Researcher: The target is large ribosomal subunit protein uL24 from Candidatus Uhrbacteria: MTIKTGDNVKILLGKDRGKVGKVVQIFPAYQKVVVEGLNMMKKHLKKRGKQAGKKIEYASPMHISNVALVGKDGKTAGRIGVSTTEKDGKIHKHRVLRHAGAEEVIE

The starting antibody Fv, numbered sequentially along each chain, is: VH: QVQLVQSGAEVKKPGESLKISCKGSGYTFTNNDIGWVRQKPGKGLEWVGIIDLEDGDTRYSPSFQGLVTFSADKSSSTAYLQWSSLQASDTAIYYCARLIDDLDPDSKEVWGQGTTVTVSS VL: QSVLTQPPSASGTPGQRVTISCSGGSSDIRRYAFNWYQQLPATAPKLLIYNNDERQSGVSDRFSGSKSGTSASLAISGLQSVDEADYFCAAGEIANFTFLFGGGTKLTVL

The predicted pose of the binder on its target:
């Protein structure tokens, strides 16, 4: 999974479409991410004994197909690619953002 | 079918203002950025800059910063390139292009036919 | 402003494979993706290849792109007379969203 915690992503579908947020948690096995403050859901916790039921809000995980990596400008969304460089005879791989024929290294 | 149709050829004198247009059809106009490219007579291609049609953000090549202005009218699906004071060195063909969207596998880069601008005294 | 260098001309005969090179001349160009454009006489450019080796939808598979270090190449296999055109490489940077274009290569089909 190429999206990492700390990346900025743009939401592609749903009520938050077009908004940008920071990835705070990843779930590689499910191909999902949690984006800070986005995809907020409400859950009613059932009454338990003498405690009254209550509503909570949480940032629900969303599938990586519904987000796009955002560049250092905090705005340009694009597709993740991999670029390689050679240093001291060793090959190093870097994530890159690609948009409209332009590229930016994302570490 | 996606098309970009540009306004007709212009003959101007130095110091005059000019606004040329690029009308998109066959797609949702704000879904893609519009880039502007200049080609002087007998020369290669030069990047002028880009406008993000969703929020109106513009980014100009350093060579054109302060010399041109991009704008758009979403209601008419038209992007504009304008000069406040033309120079003879602005003589060229100006293209608009709908840039590829890497997140859409069916996206294609589409170019207008070009607007020839001639600036002479 | 950096320069992308292309040979000013290239030629081949029908059926041959022709390559057109593009070089940035510095290690900084390694971080850029290369794009290739075809410009037929008196027409707008047409994107053939983007992101080094991705063919735009609808472009013949006779066209292919590659990158090695600071150099990029456009290859045209099975050369045809309709391939006679100017070919431009380009490299784009997201930070200021700018493109550099090569000077172009005029391809002649003999």
């Amino acid at each position: 999974m190429t999206i990492k915690t700390g990346d900025n992503v743009k939401i592609l579908l749903g009520k938050d479409r077009g908004k940008v947020g920071k990835v705070v948690q990843i779930f590689p096995a499910y191909q999902k991410v949690v984006v800070e403050g986005l995809n907020m859901m409400k859950k009613h916790l059932k009454k338990r004994g003498k405690q009254a039921g209550k509503k909570i809000e949480y940032a629900s995980p969303m599938h990586i197909s519904n987000v796009a990596l955002v560049g250092k400008d905090g705005k340009t969304a694009g597709r993740i690619g991999v670029s390689t460089t050679e240093k001291d005879g060793k090959i190093h791989k870097h994530r890159v953002l690609r948009h409209a024929g332009a590229e930016e290294v994302i570490e | 079918q996606v098309q970009l149709v540009q306004s007709g050829a212009e003959v101007k004198k130095p110091g005059e203002s000019l606004k040329i247009s690029c009308k998109g059809s066959g797609y949702t106009f704000t879904n893609n950025d519009i880039g502007w490219v200049r080609q002087k007579p007998g020369k290669g291609l030069e990047w002028v800059g880009i406008i993000d049609l969703e929020d109106g953000d513009t980014r100009y090549s350093p060579s054109f910063q302060g010399l041109v202005t991009f704008s758009a009218d979403k209601s008419s699906s038209t992007a504009y390139l304008q000069w406040s004071s033309l120079q003879a060195s602005d003589t060229a063909i100006y293209y608009c292009a709908r840039l590829i969207d890497d997140l859409d596998p069916d996206s294609k880069e589409v170019w207008g036919q070009g607007t020839t601008v001639t600036v002479s005294s | 402003q950096s320069v992308l260098t292309q040979p000013p001309s290239a030629s081949g005969t029908p059926g041959q494979r022709v390559t057109i090179s593009c070089s940035g001349g510095s290690s900084d160009i390694r971080r850029y993706a290369f794009n290739w454009y075809q410009q037929l006489p008196a027409t707008a450019p047409k994107l053939l290849i983007y992101n080094n080796d991705e063919r735009q939808s609808g472009v013949s598979d006779r066209f292919s792109g590659s990158k090695s270090g600071t150099s990029a190449s456009l290859a045209i296999s099975g050369l045809q007379s309709v391939d006679e055109a100017d070919y431009f490489c380009a490299a784009g940077e997201i930070a200021n969203f700018t493109f550099l274009f090569g000077g172009g290569t005029k391809l002649t089909v003999l």

Modeller: Every effect comes from rating the interface in a predicted structure, so structures and outcomes alike are computed, not measured.

Researcher: What does light Tyr32Phe/Phe99Asn do?

Modeller: It scores far below the starting parent, with no reliable binding pose. Tyr32 in CDR-L1 only grazes target Glu103, while Phe99 in CDR-L3 rests on target Gly101. Trading that ring for a small polar group is the likelier cause, though the replacements aren't separated.

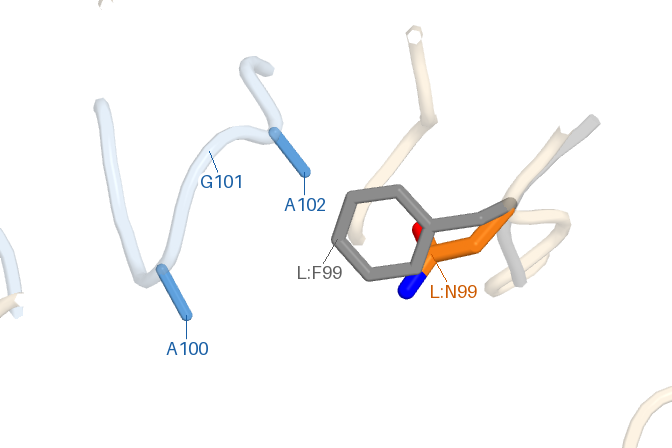
Light Phe99Asn near target Ala100, Gly101 and Ala102, with the old side chain gray, the new one orange and the target's residues blue. Dashes in these pictures mark polar contacts in a single prediction; only those that persist from model to model count as bonds in the text.

Researcher: And heavy Asp102His with light Tyr50Trp?

Modeller: The pair is expected to hurt badly, and the complex becomes uncertain. Asp102 in CDR-H3 lies against target Arg79 and His99 and hydrogen-bonds to the Ala100 backbone; framework Tyr50 just brushes Arg79. Losing an acid beside arginine could be responsible, as could tryptophan's bulk.

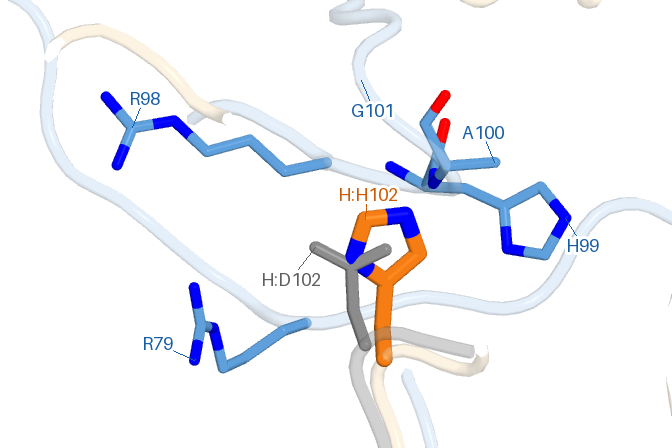
Heavy Asp102His, laid onto the parent's pose, near target Arg79, His99 and Ala100.

Researcher: What about light Phe99Pro alone?

Modeller: Far below the parent, with no dependable pose. Proline can't cover target Gly101 as an aromatic ring does, and it constrains the backbone. Asparagine also accompanied a large drop here, suggesting that the ring matters.

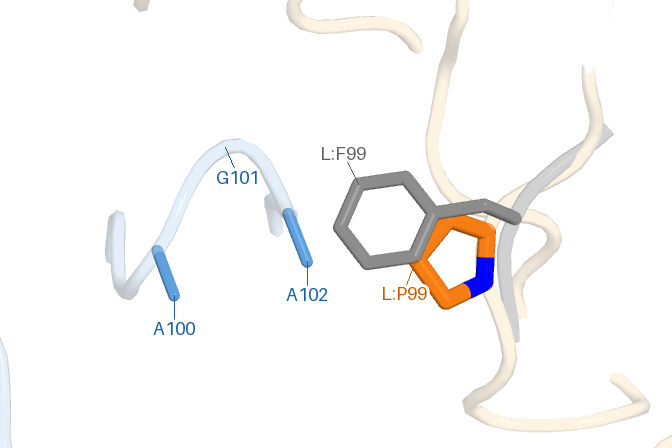
Light Phe99Pro, laid onto the parent's pose, near target Gly101 and Ala102.

Researcher: How does heavy Arg59Asp, in CDR-H2, fare?

Modeller: It is expected to hurt greatly, leaving the placement unresolved. Arg59 forms a salt bridge with target Asp73, so reversing its charge probably turns attraction into repulsion.

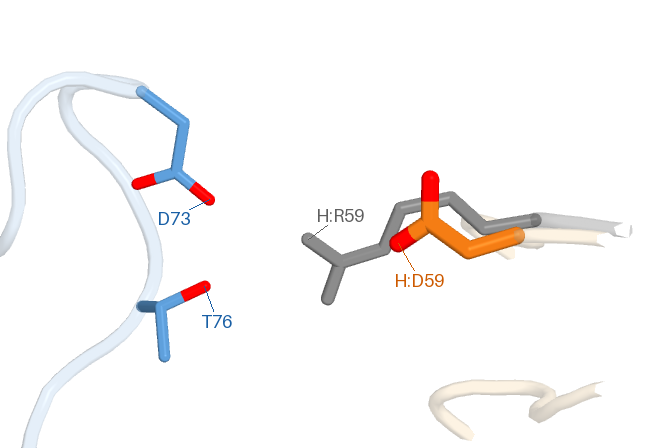
Heavy Arg59Asp, laid onto the parent's pose, near target Asp73 and Thr76.

Researcher: And heavy Asp33Glu, in CDR-H1?

Modeller: This scores above the parent and takes its place. Glutamate keeps the hydrogen bond to target His99 and also packs against it, plausibly thanks to its extra methylene. The gain comes despite light Ile94 losing target Arg98 and light Phe97 losing target Ala102.

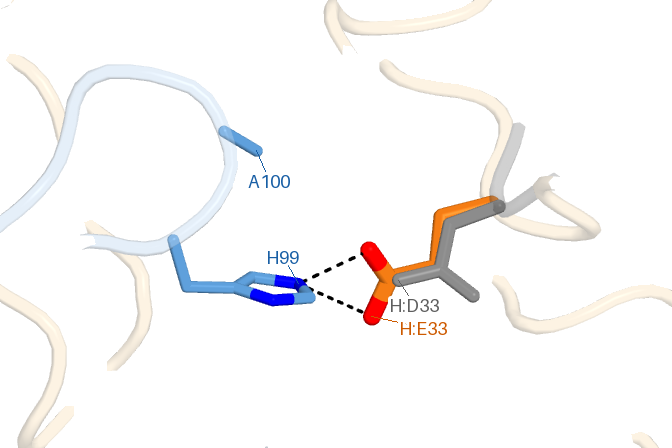
Heavy Asp33Glu near target His99 and Ala100.

Researcher: What happens with heavy Asp102Glu and light Glu93Ser?

Modeller: Together they are expected to hurt. Glu102 gains a salt bridge to target Arg79 and moves its hydrogen bond from the Ala100 backbone to Gly101. Light position 93 hardly meets the target either way. However, nearby light Gly92 loses its backbone bond to target Glu103, and light Ile94 and Phe97 lose packing. That CDR-L3 disturbance may outweigh the new bridge.

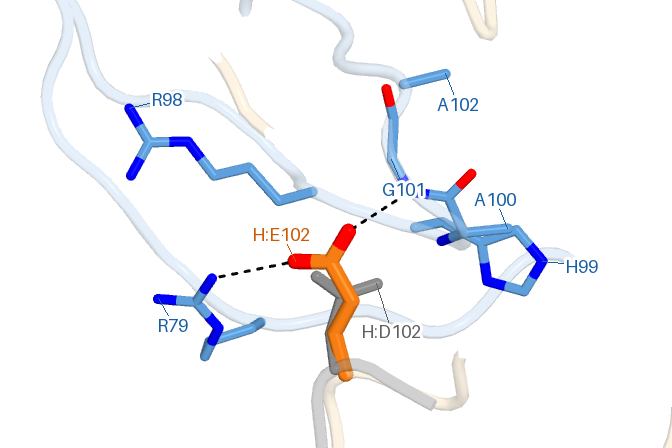
Heavy Asp102Glu near target Arg79, Arg98, His99 and Gly101.

Researcher: What about light Gly92Ser, in CDR-L3?

Modeller: It scores far below the parent and yields no trustworthy pose. Gly92 bonds backbone to backbone with target Glu103, an arrangement that may need glycine's flexibility or leave no room for a side chain.

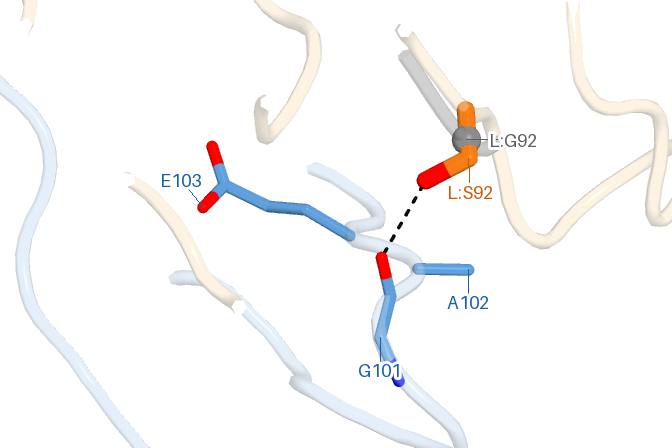
Light Gly92Ser near target Gly101, Ala102 and Glu103.

Researcher: And heavy Leu103Pro, in CDR-H3?

Modeller: Expect it to hurt severely. Leucine lies across target Ala68, Gly78 and Arg79, whereas proline makes no lasting contact. It probably lacks the reach for this patch, and extra light-chain packing on target Arg98 and Val105 doesn't compensate.

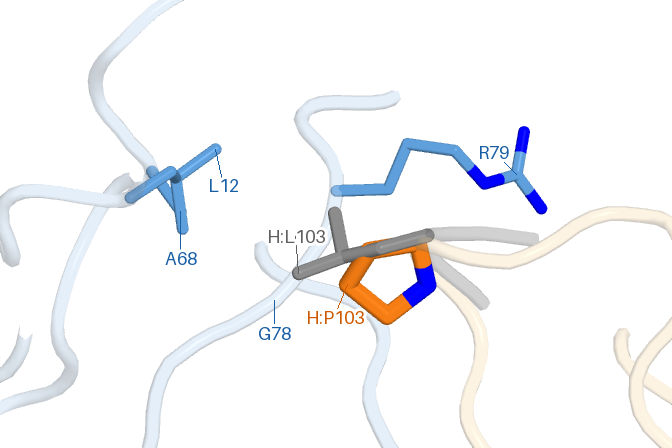
Heavy Leu103Pro near target Ala68, Gly78 and Arg79.

Researcher: How about heavy Asp55His with light Phe97Val?

Modeller: The mutant scores far below the parent, without a credible pose. Asp55 in CDR-H2 forms a salt bridge with target Lys75, and Phe97 in CDR-L3 leans on target His99. The charge and the ring go together, so either loss could be responsible.

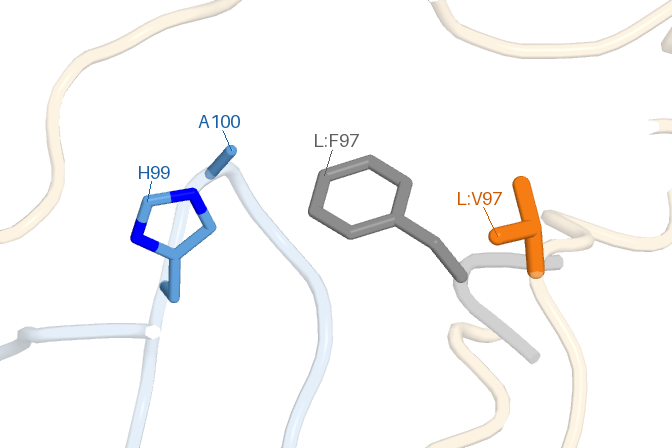
Light Phe97Val, laid onto the parent's pose, near target His99 and Ala100.

Researcher: What does heavy Leu103Tyr do?

Modeller: It scores below the parent. Tyrosine keeps leucine's packing on target Ala68, Gly78 and Arg79 and adds a hydrogen bond to the Gly78 backbone, so the contacts don't explain the drop. With proline also worse, a medium aliphatic side chain seems to fit best.

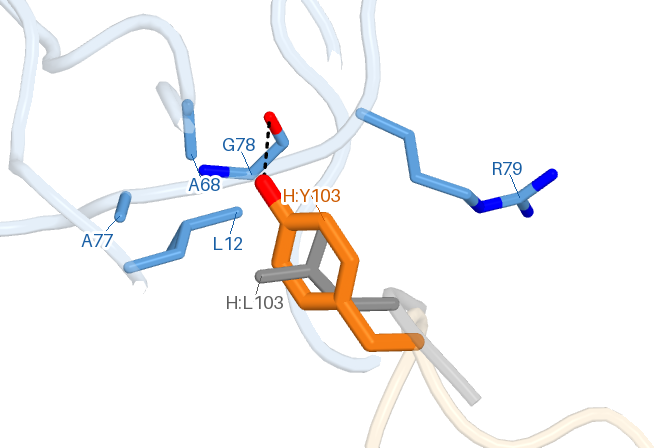
Heavy Leu103Tyr near target Ala68, Gly78 and Arg79.

Researcher: And heavy Asp102Glu with light Ile94Leu?

Modeller: This combination is expected to help and becomes the parent. The longer acid again bridges to target Arg79, packs on Arg98 and His99, and bonds to the Gly101 backbone. Leu94 in CDR-L3 preserves isoleucine's packing, including target His99 and Ala102 through Glu104, and its backbone bond to Glu103. Light Gly92 keeps its bond too, which may be why this pairing fares differently from the one with light Glu93Ser. Neither replacement can claim the gain alone.

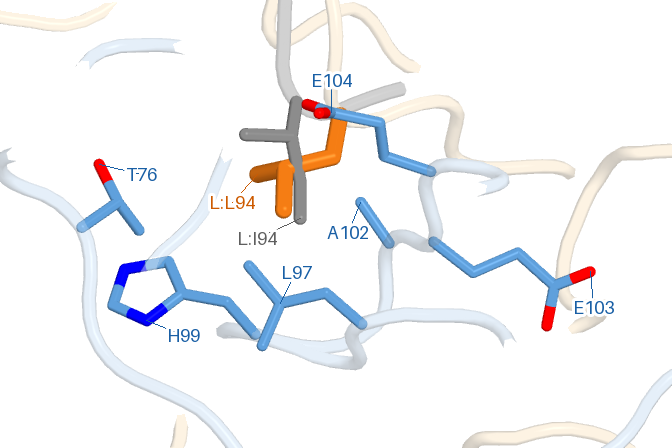
Light Ile94Leu near target Thr76, Leu97, His99, Ala102, Glu103 and Glu104.

Researcher: What does light Gly92Ser do on this parent?

Modeller: It is again expected to hurt badly. Serine hydrogen-bonds to the target Gly101 backbone, but the backbone link to Glu103 disappears. So do heavy Arg59's bridge to target Asp73 and light Phe97's contact with target His99, suggesting that a small side chain shifts the wider interface.

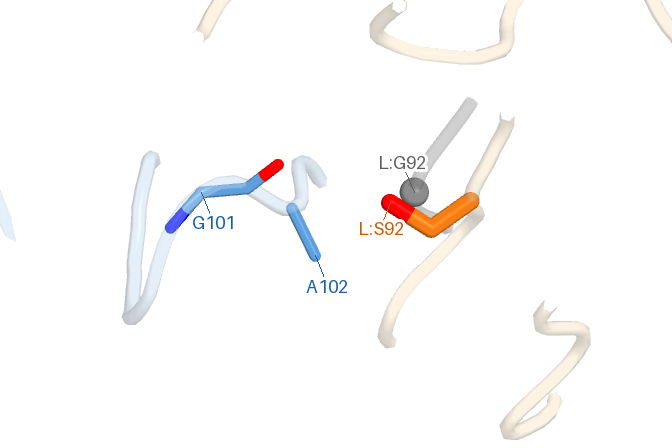
Light Gly92Ser near target Gly101 and Ala102.

Researcher: And light Arg31Asn/Gly92Ser?

Modeller: That scores far below the parent too. Position 31 in CDR-L1 only skims the target with either residue, while Ser92 again exchanges the bond to target Glu103 for one to Gly101. Serine alone already causes a large drop, so this says little about Asn31.

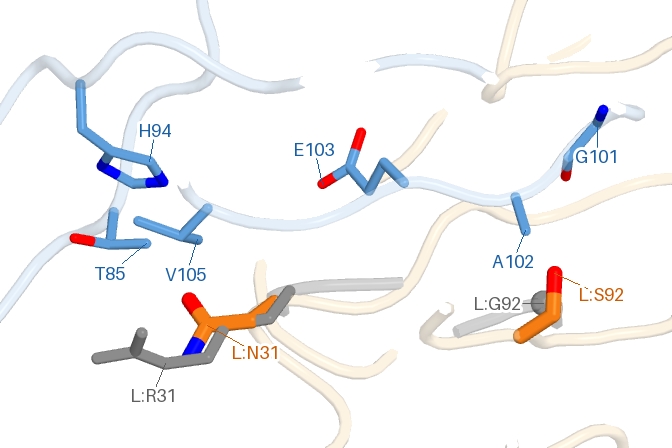
Light Arg31Asn/Gly92Ser near target Thr85, Gly101, Ala102 and Glu103.

Researcher: What about light Asn35Tyr, in CDR-L1?

Modeller: It is expected to hurt heavily, and no convincing pose emerges. Asn35 sits against target Gly101 and hydrogen-bonds to its backbone. Tyrosine is probably too large for so close an approach.

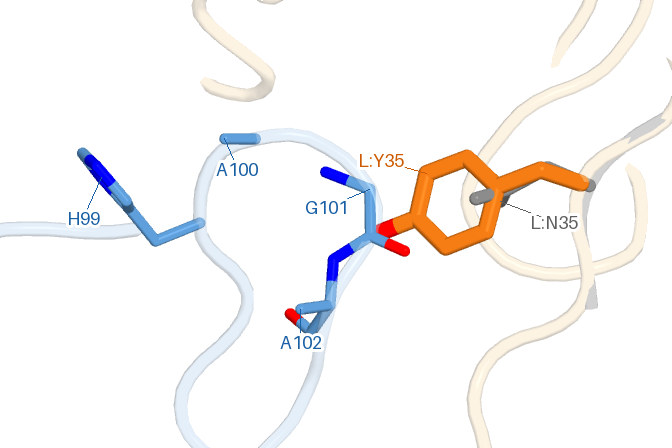
Light Asn35Tyr, laid onto the parent's pose, near target Ala100, Gly101 and Ala102.

Researcher: How does heavy Leu99Phe fare with light Arg31Asn/Glu93Ser/Ala95Pro?

Modeller: The set scores above the parent and is carried forward. Heavy Phe99 in CDR-H3 packs on target Ala100, as leucine did. Light Asn31 and Pro95 turn glancing contacts into packing on target Val105 and Glu104 respectively, while Ser93 stays marginal. Some CDR-L3 packing is lost, including light Phe99 on target Gly101. Proline might steady that loop, but no single replacement can be credited.

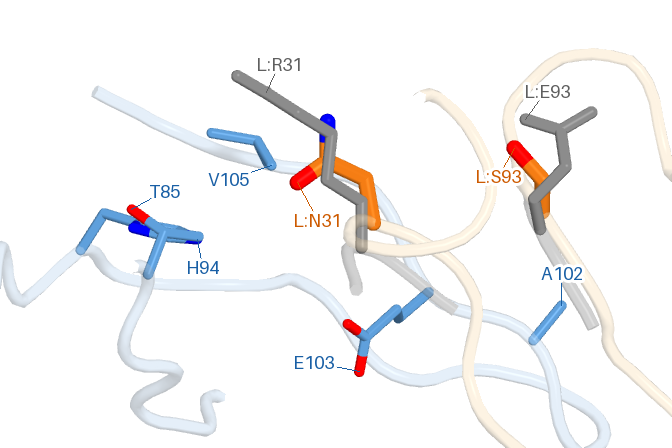
Light Arg31Asn/Glu93Ser near target Ala102, Glu103 and Val105.

Researcher: And light Pro95Lys?

Modeller: It scores about level, so the parent stays. The packing on target Glu104 goes, and lysine forms no steady contact despite its complementary charge. Elsewhere, heavy Phe29 picks up target Lys10, Leu12 and Arg17. Proline therefore looks dispensable, unless those contacts mask its loss.

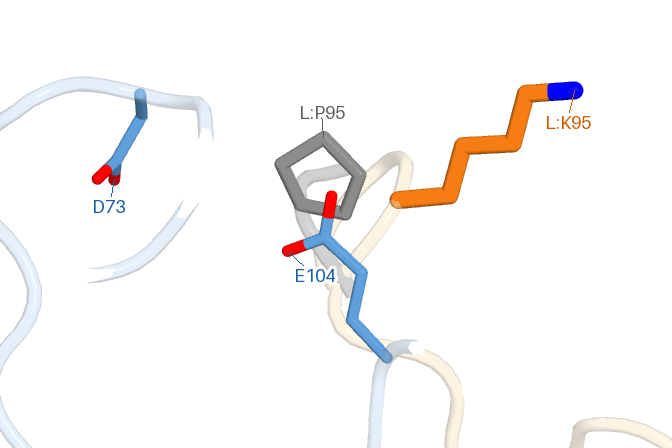
Light Pro95Lys near target Asp73 and Glu104.

Researcher: What about heavy Asp55Asn/Glu102Leu with light Asn52Val/Pro95Asp?

Modeller: Far below the parent, with the pose in doubt. The heavy replacements remove salt bridges to target Lys75 and Arg79, and light Asp95 puts an acid where proline met target Glu104. Light Asn52 in CDR-L2 scarcely reaches target Arg98. Poorer charge matching is a plausible cause, though the effects can't be separated.

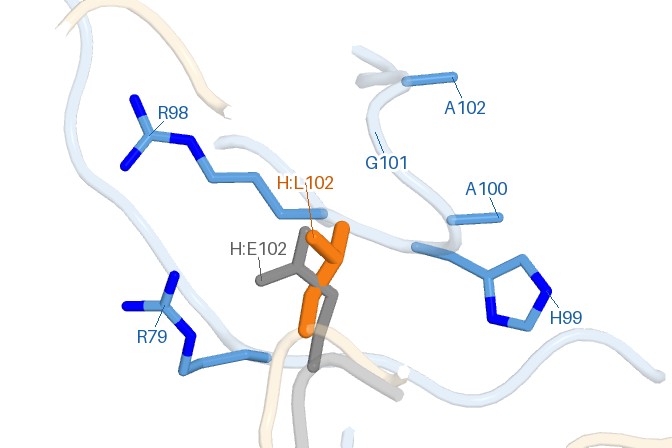
Heavy Glu102Leu, laid onto the parent's pose, near target Arg79, Arg98 and His99.

Researcher: Which design is best overall?

Modeller: The one with heavy Asp33Glu/Leu99Phe/Asp102Glu and light Arg31Asn/Glu93Ser/Ile94Leu/Ala95Pro. It scores far above the start, with a confidently predicted interface.

Its sequence is: VH: QVQLVQSGAEVKKPGESLKISCKGSGYTFTNNEIGWVRQKPGKGLEWVGIIDLEDGDTRYSPSFQGLVTFSADKSSSTAYLQWSSLQASDTAIYYCARFIDELDPDSKEVWGQGTTVTVSS VL: QSVLTQPPSASGTPGQRVTISCSGGSSDIRNYAFNWYQQLPATAPKLLIYNNDERQSGVSDRFSGSKSGTSASLAISGLQSVDEADYFCAAGSLPNFTFLFGGGTKLTVL

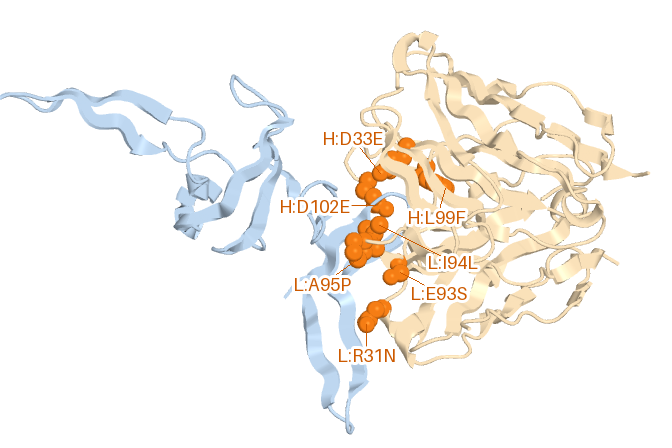
The whole final complex, with the target pale blue, the binder pale orange and side chains that differ from the start as orange spheres.

Researcher: What does this target want from a binder?

Modeller: The predictions favor a close fit around target Arg98 through Glu104, flanked by matched charges. On the heavy chain, that means glutamate at 33 for target His99, arginine at 59 for target Asp73, and aspartates at 52, 55 and 57 around target Lys75. Heavy Glu102 and light Glu54 face target Arg79 and Arg98, though Glu102's benefit appears only alongside other replacements. Heavy 99 and 100 offer hydrophobic cover for target Ala100, and heavy 103 prefers leucine against target Ala68 and Arg79.

On the light chain, they favor Gly92 and an aliphatic residue at 94, both bonding through the backbone to target Glu103, along with compact Asn35 at target Gly101 and phenylalanines at 97 and 99. Light 95 accepts proline or lysine.

They argue against reversing or removing paired charges, adding bulk at light 35 or 92, dropping those aromatic rings, and putting proline or tyrosine at heavy 103. A new hydrogen bond alone is no assurance of stronger predicted binding.